A minibinder for 4a-hydroxytetrahydrobiopterin dehydratase

Our starting design is a 93-residue minibinder that lays the face of its beta sheet against a bacterial 4a-hydroxytetrahydrobiopterin dehydratase.

Target sequence: MAREFTIYDDQQVAQRLGRELPSWEFKDGWIRRQYKTGGWPYTLMLVNAIGYIAEAAFHHPDLNVSWAEVHVKLMTHAAKGITDNDFELAKRIEAMAIWLPDDSEALDGFEKGMKKKWIR

Starting binder sequence: DESFETTVTDDDVEELRIRGYLFPKDGVIDLILASVIYYTDDDDDDVPDIVIRYFKEFLDDFIKKYPDYDYSIEFESDEKNDTYTLFVTMTKR

Structure prediction before any mutation:
């Protein structure tokens, strides 16, 4: 199938982020997320996890990595804009990054009820 | 097309970020306010009240700045992630 994109204009992008990914920002043609972590090992773990998801989806963000921070930027270069690929990948990254096992009776090594996150 | 971000610190909040986007076109202004909140303790039952207070303050500022508009408001929340969004459509009278 030929690659056809729905390309969202700036208002559509901002509206969709507000509904689906409010922690993400639309700026300078990119959807963006600044993750803060508990330190360098957690930062590298996050980078590797994002890398896995991006390669599995074959859609790749730009990453800026520094001490306890990862800045994730997404756009679709072939479309010169923001597409459903950017939103879908962003949602999978967000779900992984902020996930806690507080919704499972299994995985009892995690102390249920804690809100403290080492990635935010 | 304008965007802004404000970070607020409160006694009960480690960090509250409010992002705004403005899209003026043909007598209509769409304003989107999105918030992310992080707490200093686990039993804060005031989350909606804190966000609502700051959203009201922002909206009051817009009403003063753009008094000749009708305001239509939609509020959305994600309880799981403590995120809140206010969608405002401002239509010139």
């Amino acid at each position: 199938m030929a690659r056809e994109f729905t390309i969202y204009d700036d208002q559509q992008v901002a509206q969709r982020l507000g509904r689906e990914l409010p922690s993400w920002e639309f700026k300078d043609g990119w959807i963006r997320r600044q993750y803060k972590t508990g330190g360098w090992p957690y930062t590298l773990m996050l980078v590797n996890a994002i890398g896995y998801i991006a390669e599995a989806a074959f859609h790749h963000p730009d990453l800026n990595v520094s001490w306890a921070e990862v800045h994730v930027k997404l756009m679709t270069h072939a479309a010169k804009g923001i597409t459903d690929n950017d939103f879908e990948l962003a949602k999978r990254i967000e779900a992984m990054a902020i996930w806690l096992p507080d919704d499972s009776e299994a995985l009892d090594g995690f102390e249920k009820g804690m809100k403290k996150k080492w990635i935010r | 097309d304008e965007s802004f971000e404000t970070t607020v610190t409160d006694d009960d909040v480690e960090e509250l970020r409010i992002r705004g986007y403005l899209f003026p076109k043909d007598g209509v202004i769409d304003l989107i306010l999105a918030s992310v909140i992080y707490y200093t303790d686990d039993d804060d039952d005031d989350v909606p009240d804190i966000v609502i207070r700051y959203f009201k303050e922002f909206l009051d500022d817009f009403i003063k700045k753009y008094p000749d508009y009708d305001y239509s408001i939609e509020f959305e929340s994600d309880e799981k992630n403590d995120t809140y969004t206010l969608f405002v459509t401002m239509t010139k009278r």

Nothing here is measured in a lab: every structure and every outcome is a computed prediction.

The binder's second, third, fourth and fifth strands meet a target helix that includes Asp10 and Arg19, and the sheet also covers the following loop at the target's Pro22. The binder's Tyr21 hydrogen-bonds to the backbone of the target's Phe26, while its Glu14 and Glu15 form salt bridges with the target's Arg120 and Lys36, respectively. Each trial mutates the best binder so far, which we call the reference, and is compared with it.

The binder's Phe23, on the second strand, packs against the target's Asp10, Gln11 and Ala14. Is predicted binding diminished in the F23Y variant? Yes, it is, and we keep the starting design. Tyrosine retains those contacts and adds a hydrogen bond to the backbone of Asp10. Perhaps accommodating the hydroxyl costs more than that bond repays.

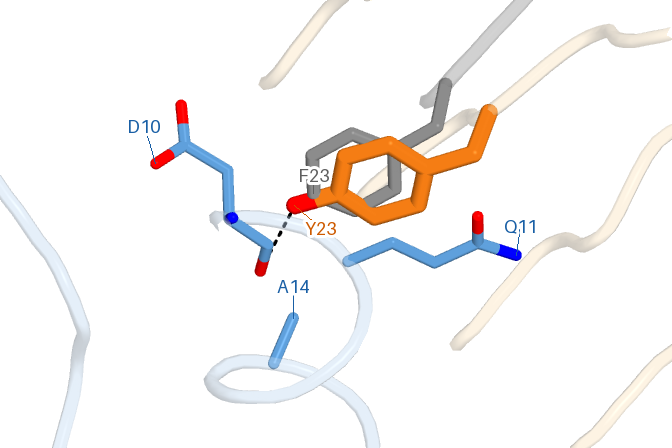
F23Y beside the target's Asp10, Gln11 and Ala14, with the old side chain gray, the new one orange and target residues blue. These views use one predicted model apiece and draw its polar contacts as dashes; the text counts only contacts that most of the models share.

The binder's Asp1 lies near the target's like-charged Asp10, Glu15 pairs with target Lys36, Tyr38 rests on target Arg120, and Thr85 touches target Gly18 and hydrogen-bonds to its backbone. How would D1H, E15M, Y38E and T85H together change the interaction? They are predicted to weaken it greatly. The variant has no reliable placement on the target. Histidine may crowd Gly18, but we cannot single out any mutation.

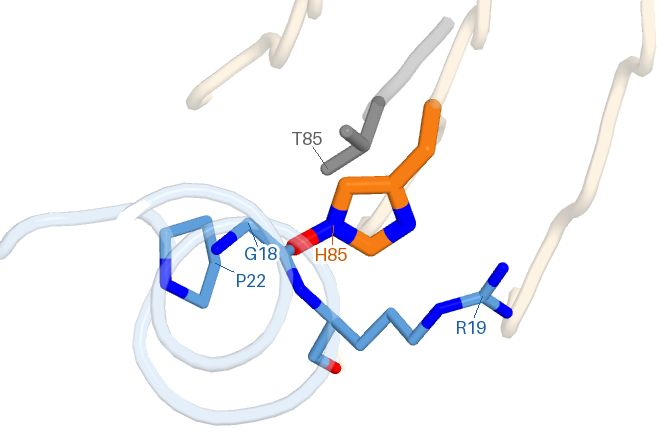
T85H with the target's Gly18, Arg19 and Pro22.

Ala34, on the binder's third strand, only grazes the target's Pro22. What would you expect from A34F? Expect much weaker binding, according to the prediction. No convincing complex emerges, plausibly because a large, rigid ring cannot fit between the sheet and the target.

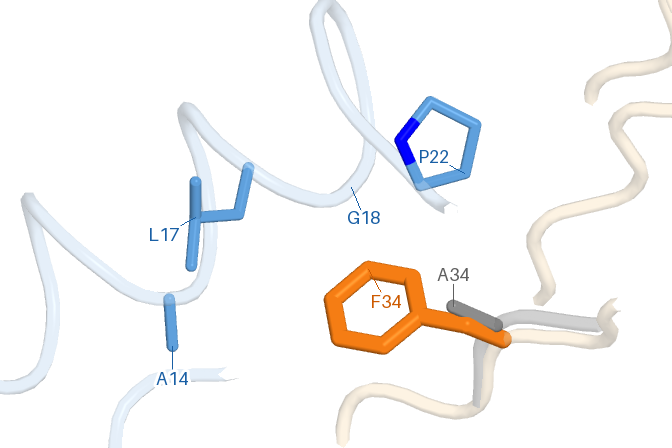
A34F with the target's Ala14, Leu17, Gly18 and Pro22.

Thr7, on the binder's first strand, has no lasting contact with the target. Is T7I a neutral change? No, it is predicted to be beneficial, and this variant becomes the reference. Isoleucine makes no lasting contact either, so the interface offers no direct explanation. It suits beta strands and might steady the fold.

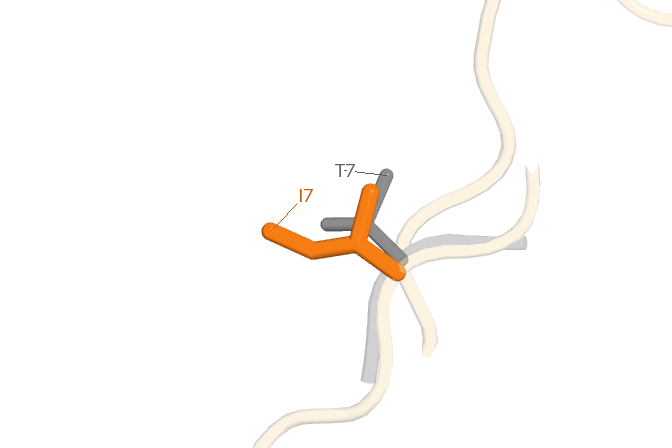
T7I, with no target residue near enough to be drawn.

Besides Phe23 on the target helix, consider the binder's Val36 against target Ser23, Glu76 packed and salt-bridged to target Arg19, and Phe87 across target Gln15, Gly18 and Arg19. Would you class F23V, V36I, E76D and F87E together as affinity-enhancing, affinity-reducing or neutral? The prediction is strongly affinity-reducing, with no dependable binding position. Removing both aromatic rings probably strips away much of the packing, although their share is not isolated.

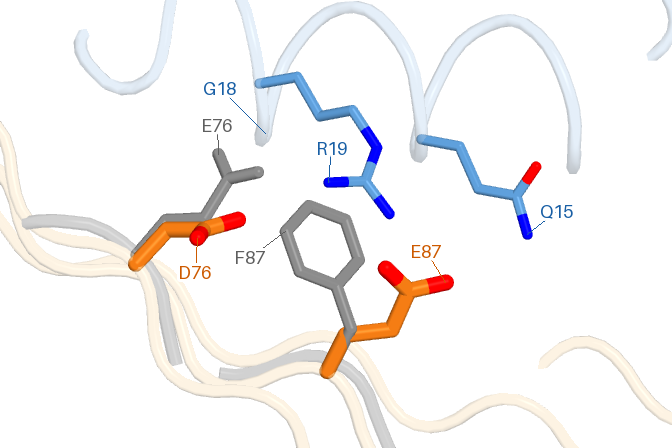
F87E and E76D, laid onto the earlier design's pose, with the target's Gln15, Gly18 and Arg19.

Return to the binder's Phe23 and its seat on the target's Asp10, Gln11 and Ala14. Does F23M diminish predicted binding? Yes, greatly. Methionine reaches Gln11 and Ala14 but not Asp10, and the binder's Asp30 stops packing on Gln11. Taken with the tyrosine result, this suggests that the site prefers a flat, entirely nonpolar ring.

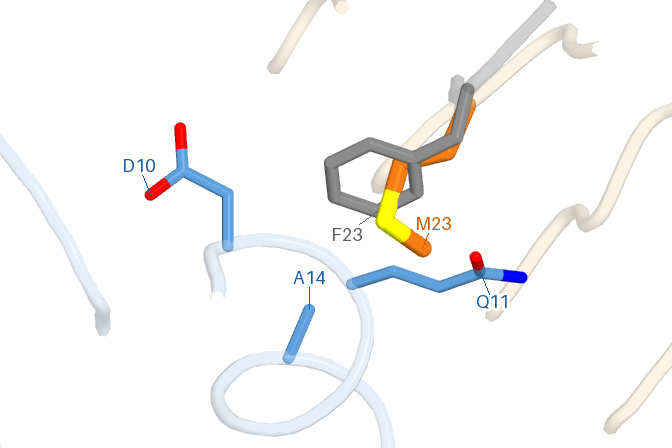
F23M with the target's Asp10, Gln11 and Ala14.

In the reference, Glu15 pairs with the target's Lys36 and Arg120, Phe23 sits on the helix, Asp30 packs and hydrogen-bonds with target Gln11, and Lys80 brushes target Asp103. How would E15D, F23Y, D30E and K80L change the interaction? They would weaken it sharply in the model, which cannot place the variant with confidence. F23Y was already unfavorable alone, and altering the reach of the acidic side chains may add to the damage.

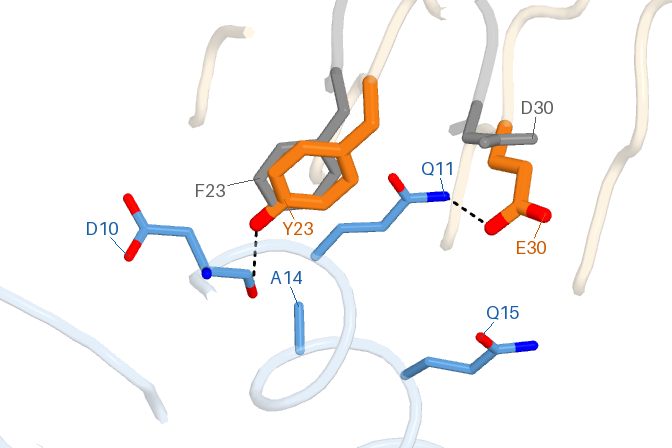
F23Y and D30E with the target's Asp10, Gln11, Ala14 and Gln15.

The binder's Glu14 pairs with target Arg120, Ile32 packs on target Ala14 and Gln15, Ile37 has no steady contact, and Glu76 pairs with target Arg19. What would you expect from E14N, I32N, I37V and E76N? Expect far weaker predicted binding. Asn14 loses its partner, Asn32 and Asn76 scarcely reach theirs, and Val37 stays out of contact. Short polar side chains seem to give up both packing and charge pairing, though we cannot divide the blame.

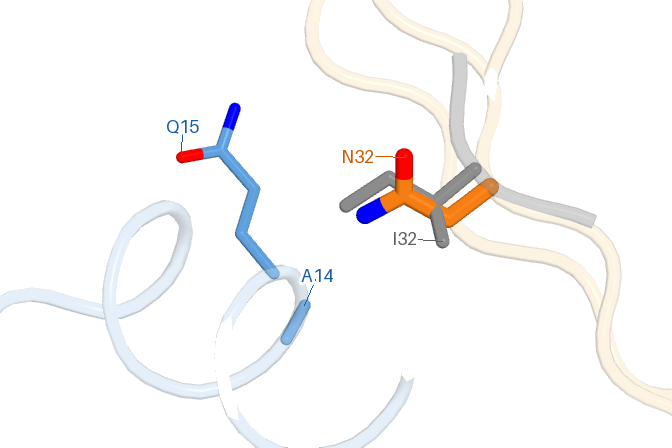
I32N with the target's Ala14 and Gln15.

Phe55 lies in the binder's helix and makes no steady contact with the target. Is F55Q neutral for binding? No, it is computed to be detrimental. Glutamine also stays clear of the target, while the binder's Glu15 loses its salt bridge to target Arg120. The effect is probably indirect, since a phenylalanine here could support the sheet from behind.

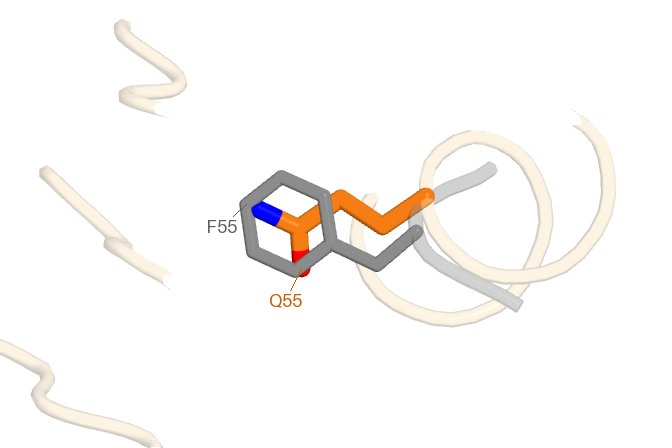
F55Q, with no target residue close enough to show.

Take the binder's Ala34 again, just touching target Pro22. Does A34I enhance affinity, reduce it or leave it alone? It reduces predicted affinity. Isoleucine finds no steady contact, and the binder's Val36 comes away from target Ser23. Like the phenylalanine ring, a branch close to the backbone may be the wrong shape for this space.

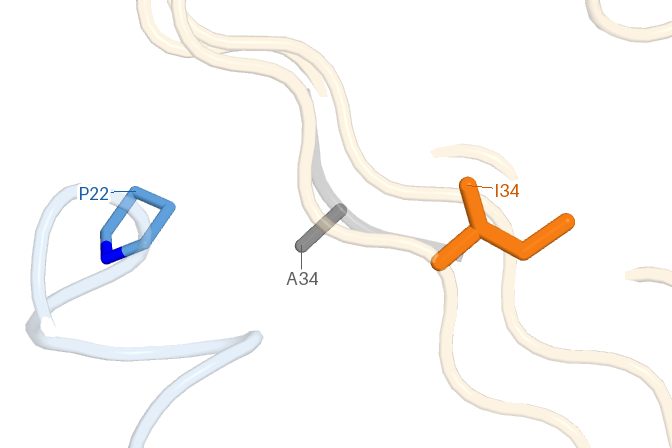
A34I with the target's Pro22.

Glu76, on the binder's fourth strand, both packs against the target's Arg19 and forms a salt bridge with it. Is predicted binding diminished by E76L? No, it is enhanced, and the mutation joins T7I in the reference. Leucine gives up the salt bridge but keeps the packing, and the gain comes even though Glu15 loses its bridge to target Arg120. Arginine has a hydrocarbon stem that leucine can cover, and the binder's Glu74 remains to pair with its charge. That may explain why leucine suits this spot.

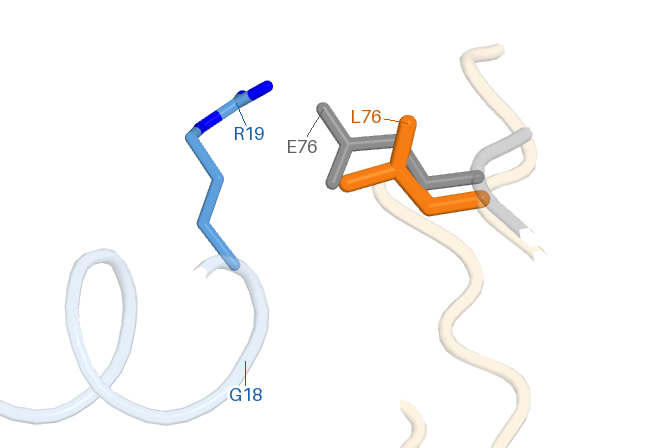
E76L with the target's Gly18 and Arg19.

Phe87, on the binder's fifth strand, spans the target's Gln15, Gly18 and Arg19. How would F87I change the interaction? It is predicted to weaken it. Isoleucine holds on to Arg19 alone. Glycine has no side chain and leaves a flat stretch of helix, which a broad ring probably covers better.

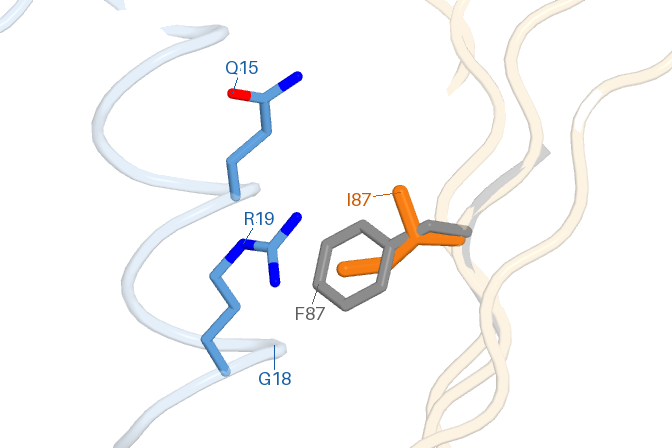
F87I with the target's Gln15, Gly18 and Arg19.

Asp12 sits in a binder loop with no steady target contact. What would you expect from D12E? Expect roughly unchanged binding in the model, so the reference stands. Glutamate keeps the charge and likewise finds no partner. The binder's Tyr21 stops packing on target Phe26, apparently at little cost.

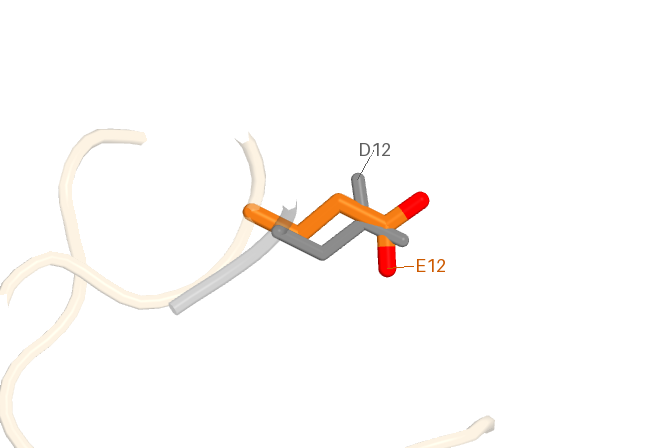
D12E, with no target residue within drawing range.

The binder's Asp1 is near target Asp10, Asp41 has no steady contact, Glu74 pairs with target Arg19, and Lys80 now makes a backbone hydrogen bond to target Lys116. Is the combination of D1S, D41Y, E74Q and K80L neutral? No, the prediction is detrimental. Ser1 just brushes Asp10, Tyr41 and Leu80 have no steady contacts, and Gln74 trades the salt bridge for a hydrogen bond. With Leu76 in place, losing the remaining acid at Arg19 could matter, but it is not tested alone.

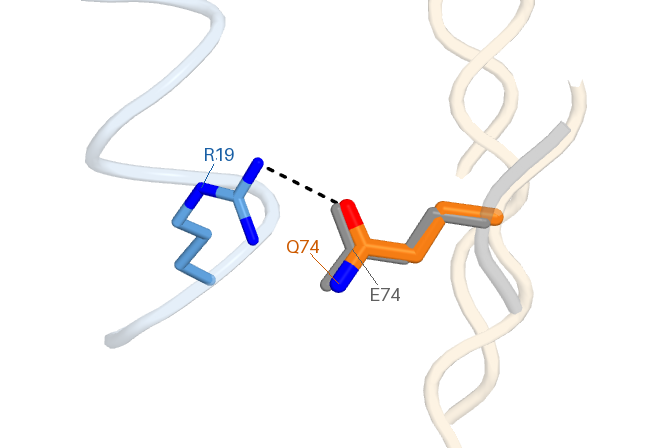
E74Q with the target's Arg19.

Thr85, on the binder's fifth strand, packs on target Gly18 and hydrogen-bonds to its backbone. How would you classify the effect of T85S on affinity? It is predicted to be neutral, and we keep threonine. Serine preserves the hydrogen bond but loses the packing, while the binder's Ala34 settles against target Pro22. Threonine's methyl group appears dispensable.

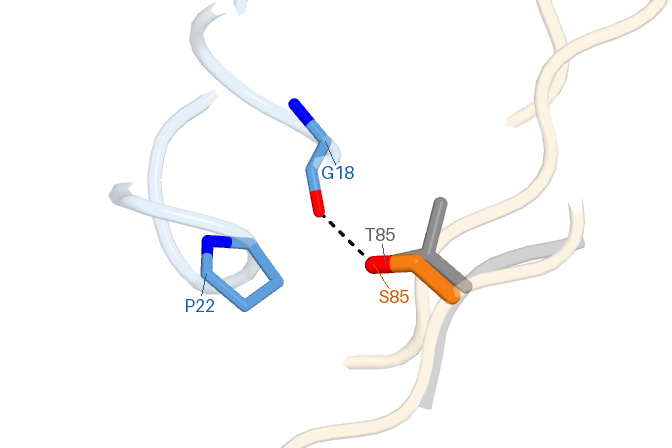
T85S with the target's Gly18 and Pro22.

The binder's Asp1 still lies near target Asp10, Ile32 packs on target Ala14 and Gln15, Ala34 grazes target Pro22, and the loop residue Asp43 has no steady contact. Do D1S, I32V, A34M and D43N together diminish predicted binding? No, they enhance it, and all enter the reference. Ser1 removes a like-charge pairing, Val32 keeps the packing, and Asn43 stays out of contact. Met34 packs on the target's Leu17, Gly18 and Pro22, and the binder's Tyr39 gains contact with target Lys115. Flexible, unbranched methionine may thread into a space that phenylalanine and isoleucine could not use, perhaps helped by the smaller Val32. The credit nevertheless belongs to the whole set.

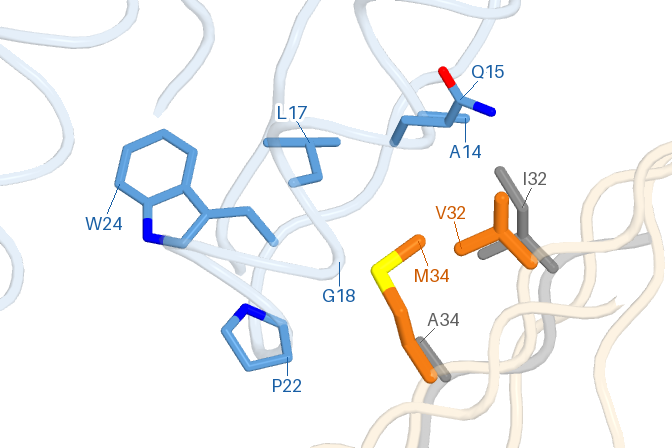
I32V and A34M with the target's Ala14, Gln15, Leu17, Gly18, Pro22 and Trp24.

In this reference, the binder's Thr85 still touches target Gly18 and bonds to its backbone. How would T85S change the interaction here? It likely would not change it, by the prediction, and threonine stays. Serine now keeps both the hydrogen bond and the packing, again suggesting that either small hydroxyl side chain serves.

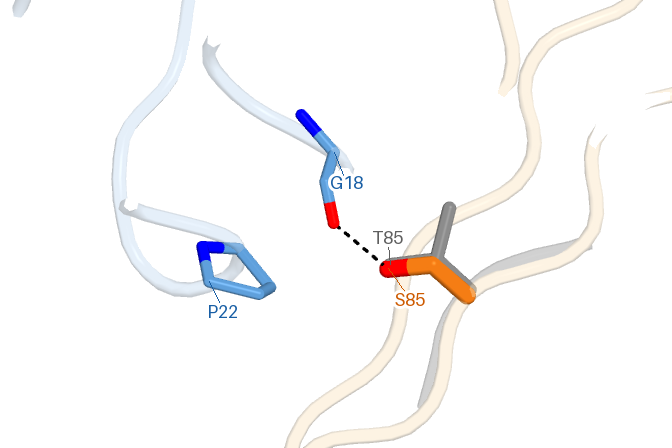
T85S beside the target's Gly18 and Pro22.

The best design overall carries D1S, T7I, I32V, A34M, D43N and E76L. It has a confidently modelled interface and is predicted to bind far better than the starting design.

Final binder sequence: SESFETIVTDDDVEELRIRGYLFPKDGVIDLVLMSVIYYTDDNDDDVPDIVIRYFKEFLDDFIKKYPDYDYSIEFLSDEKNDTYTLFVTMTKR

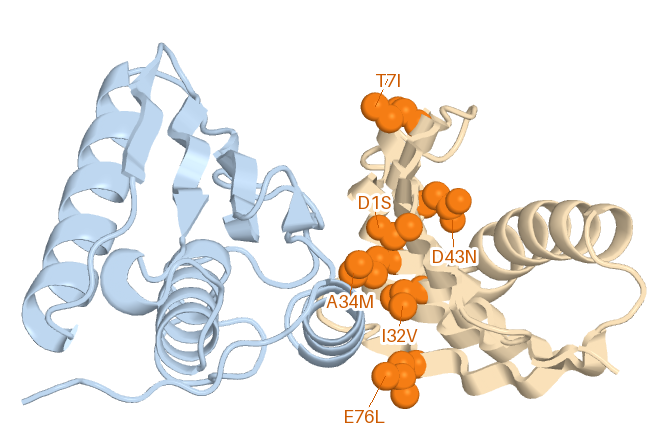
The final complex, with the target pale blue, the binder pale orange and side chains that differ from the start as orange spheres.

So what does this target want? The predictions favor a sheet that covers its helix with closely fitted, mostly nonpolar side chains. They favor phenylalanine at binder position 23, over target Asp10, Gln11 and Ala14, and at 87, over target Gln15, Gly18 and Arg19. At the target's Arg19 they favor leucine at binder position 76, with Glu74 retained for the charge. Binder position 85 takes threonine or serine to reach the backbone of target Gly18. Valine at 32 and methionine at 34 fit the stretch from target Ala14 to Pro22, though the evidence comes only from a combination.

Around this center, the best design keeps Tyr21 on target Phe26, Asp30 on target Gln11, and Glu14 and Glu15 on target Arg120, none of them mutated alone. Away from the interface, the predictions favor Ile7 and Phe55 in the binder. They disfavor tyrosine or methionine at 23, isoleucine at 87, and phenylalanine or isoleucine at 34, and they caution against trading several interface residues for short polar ones at once.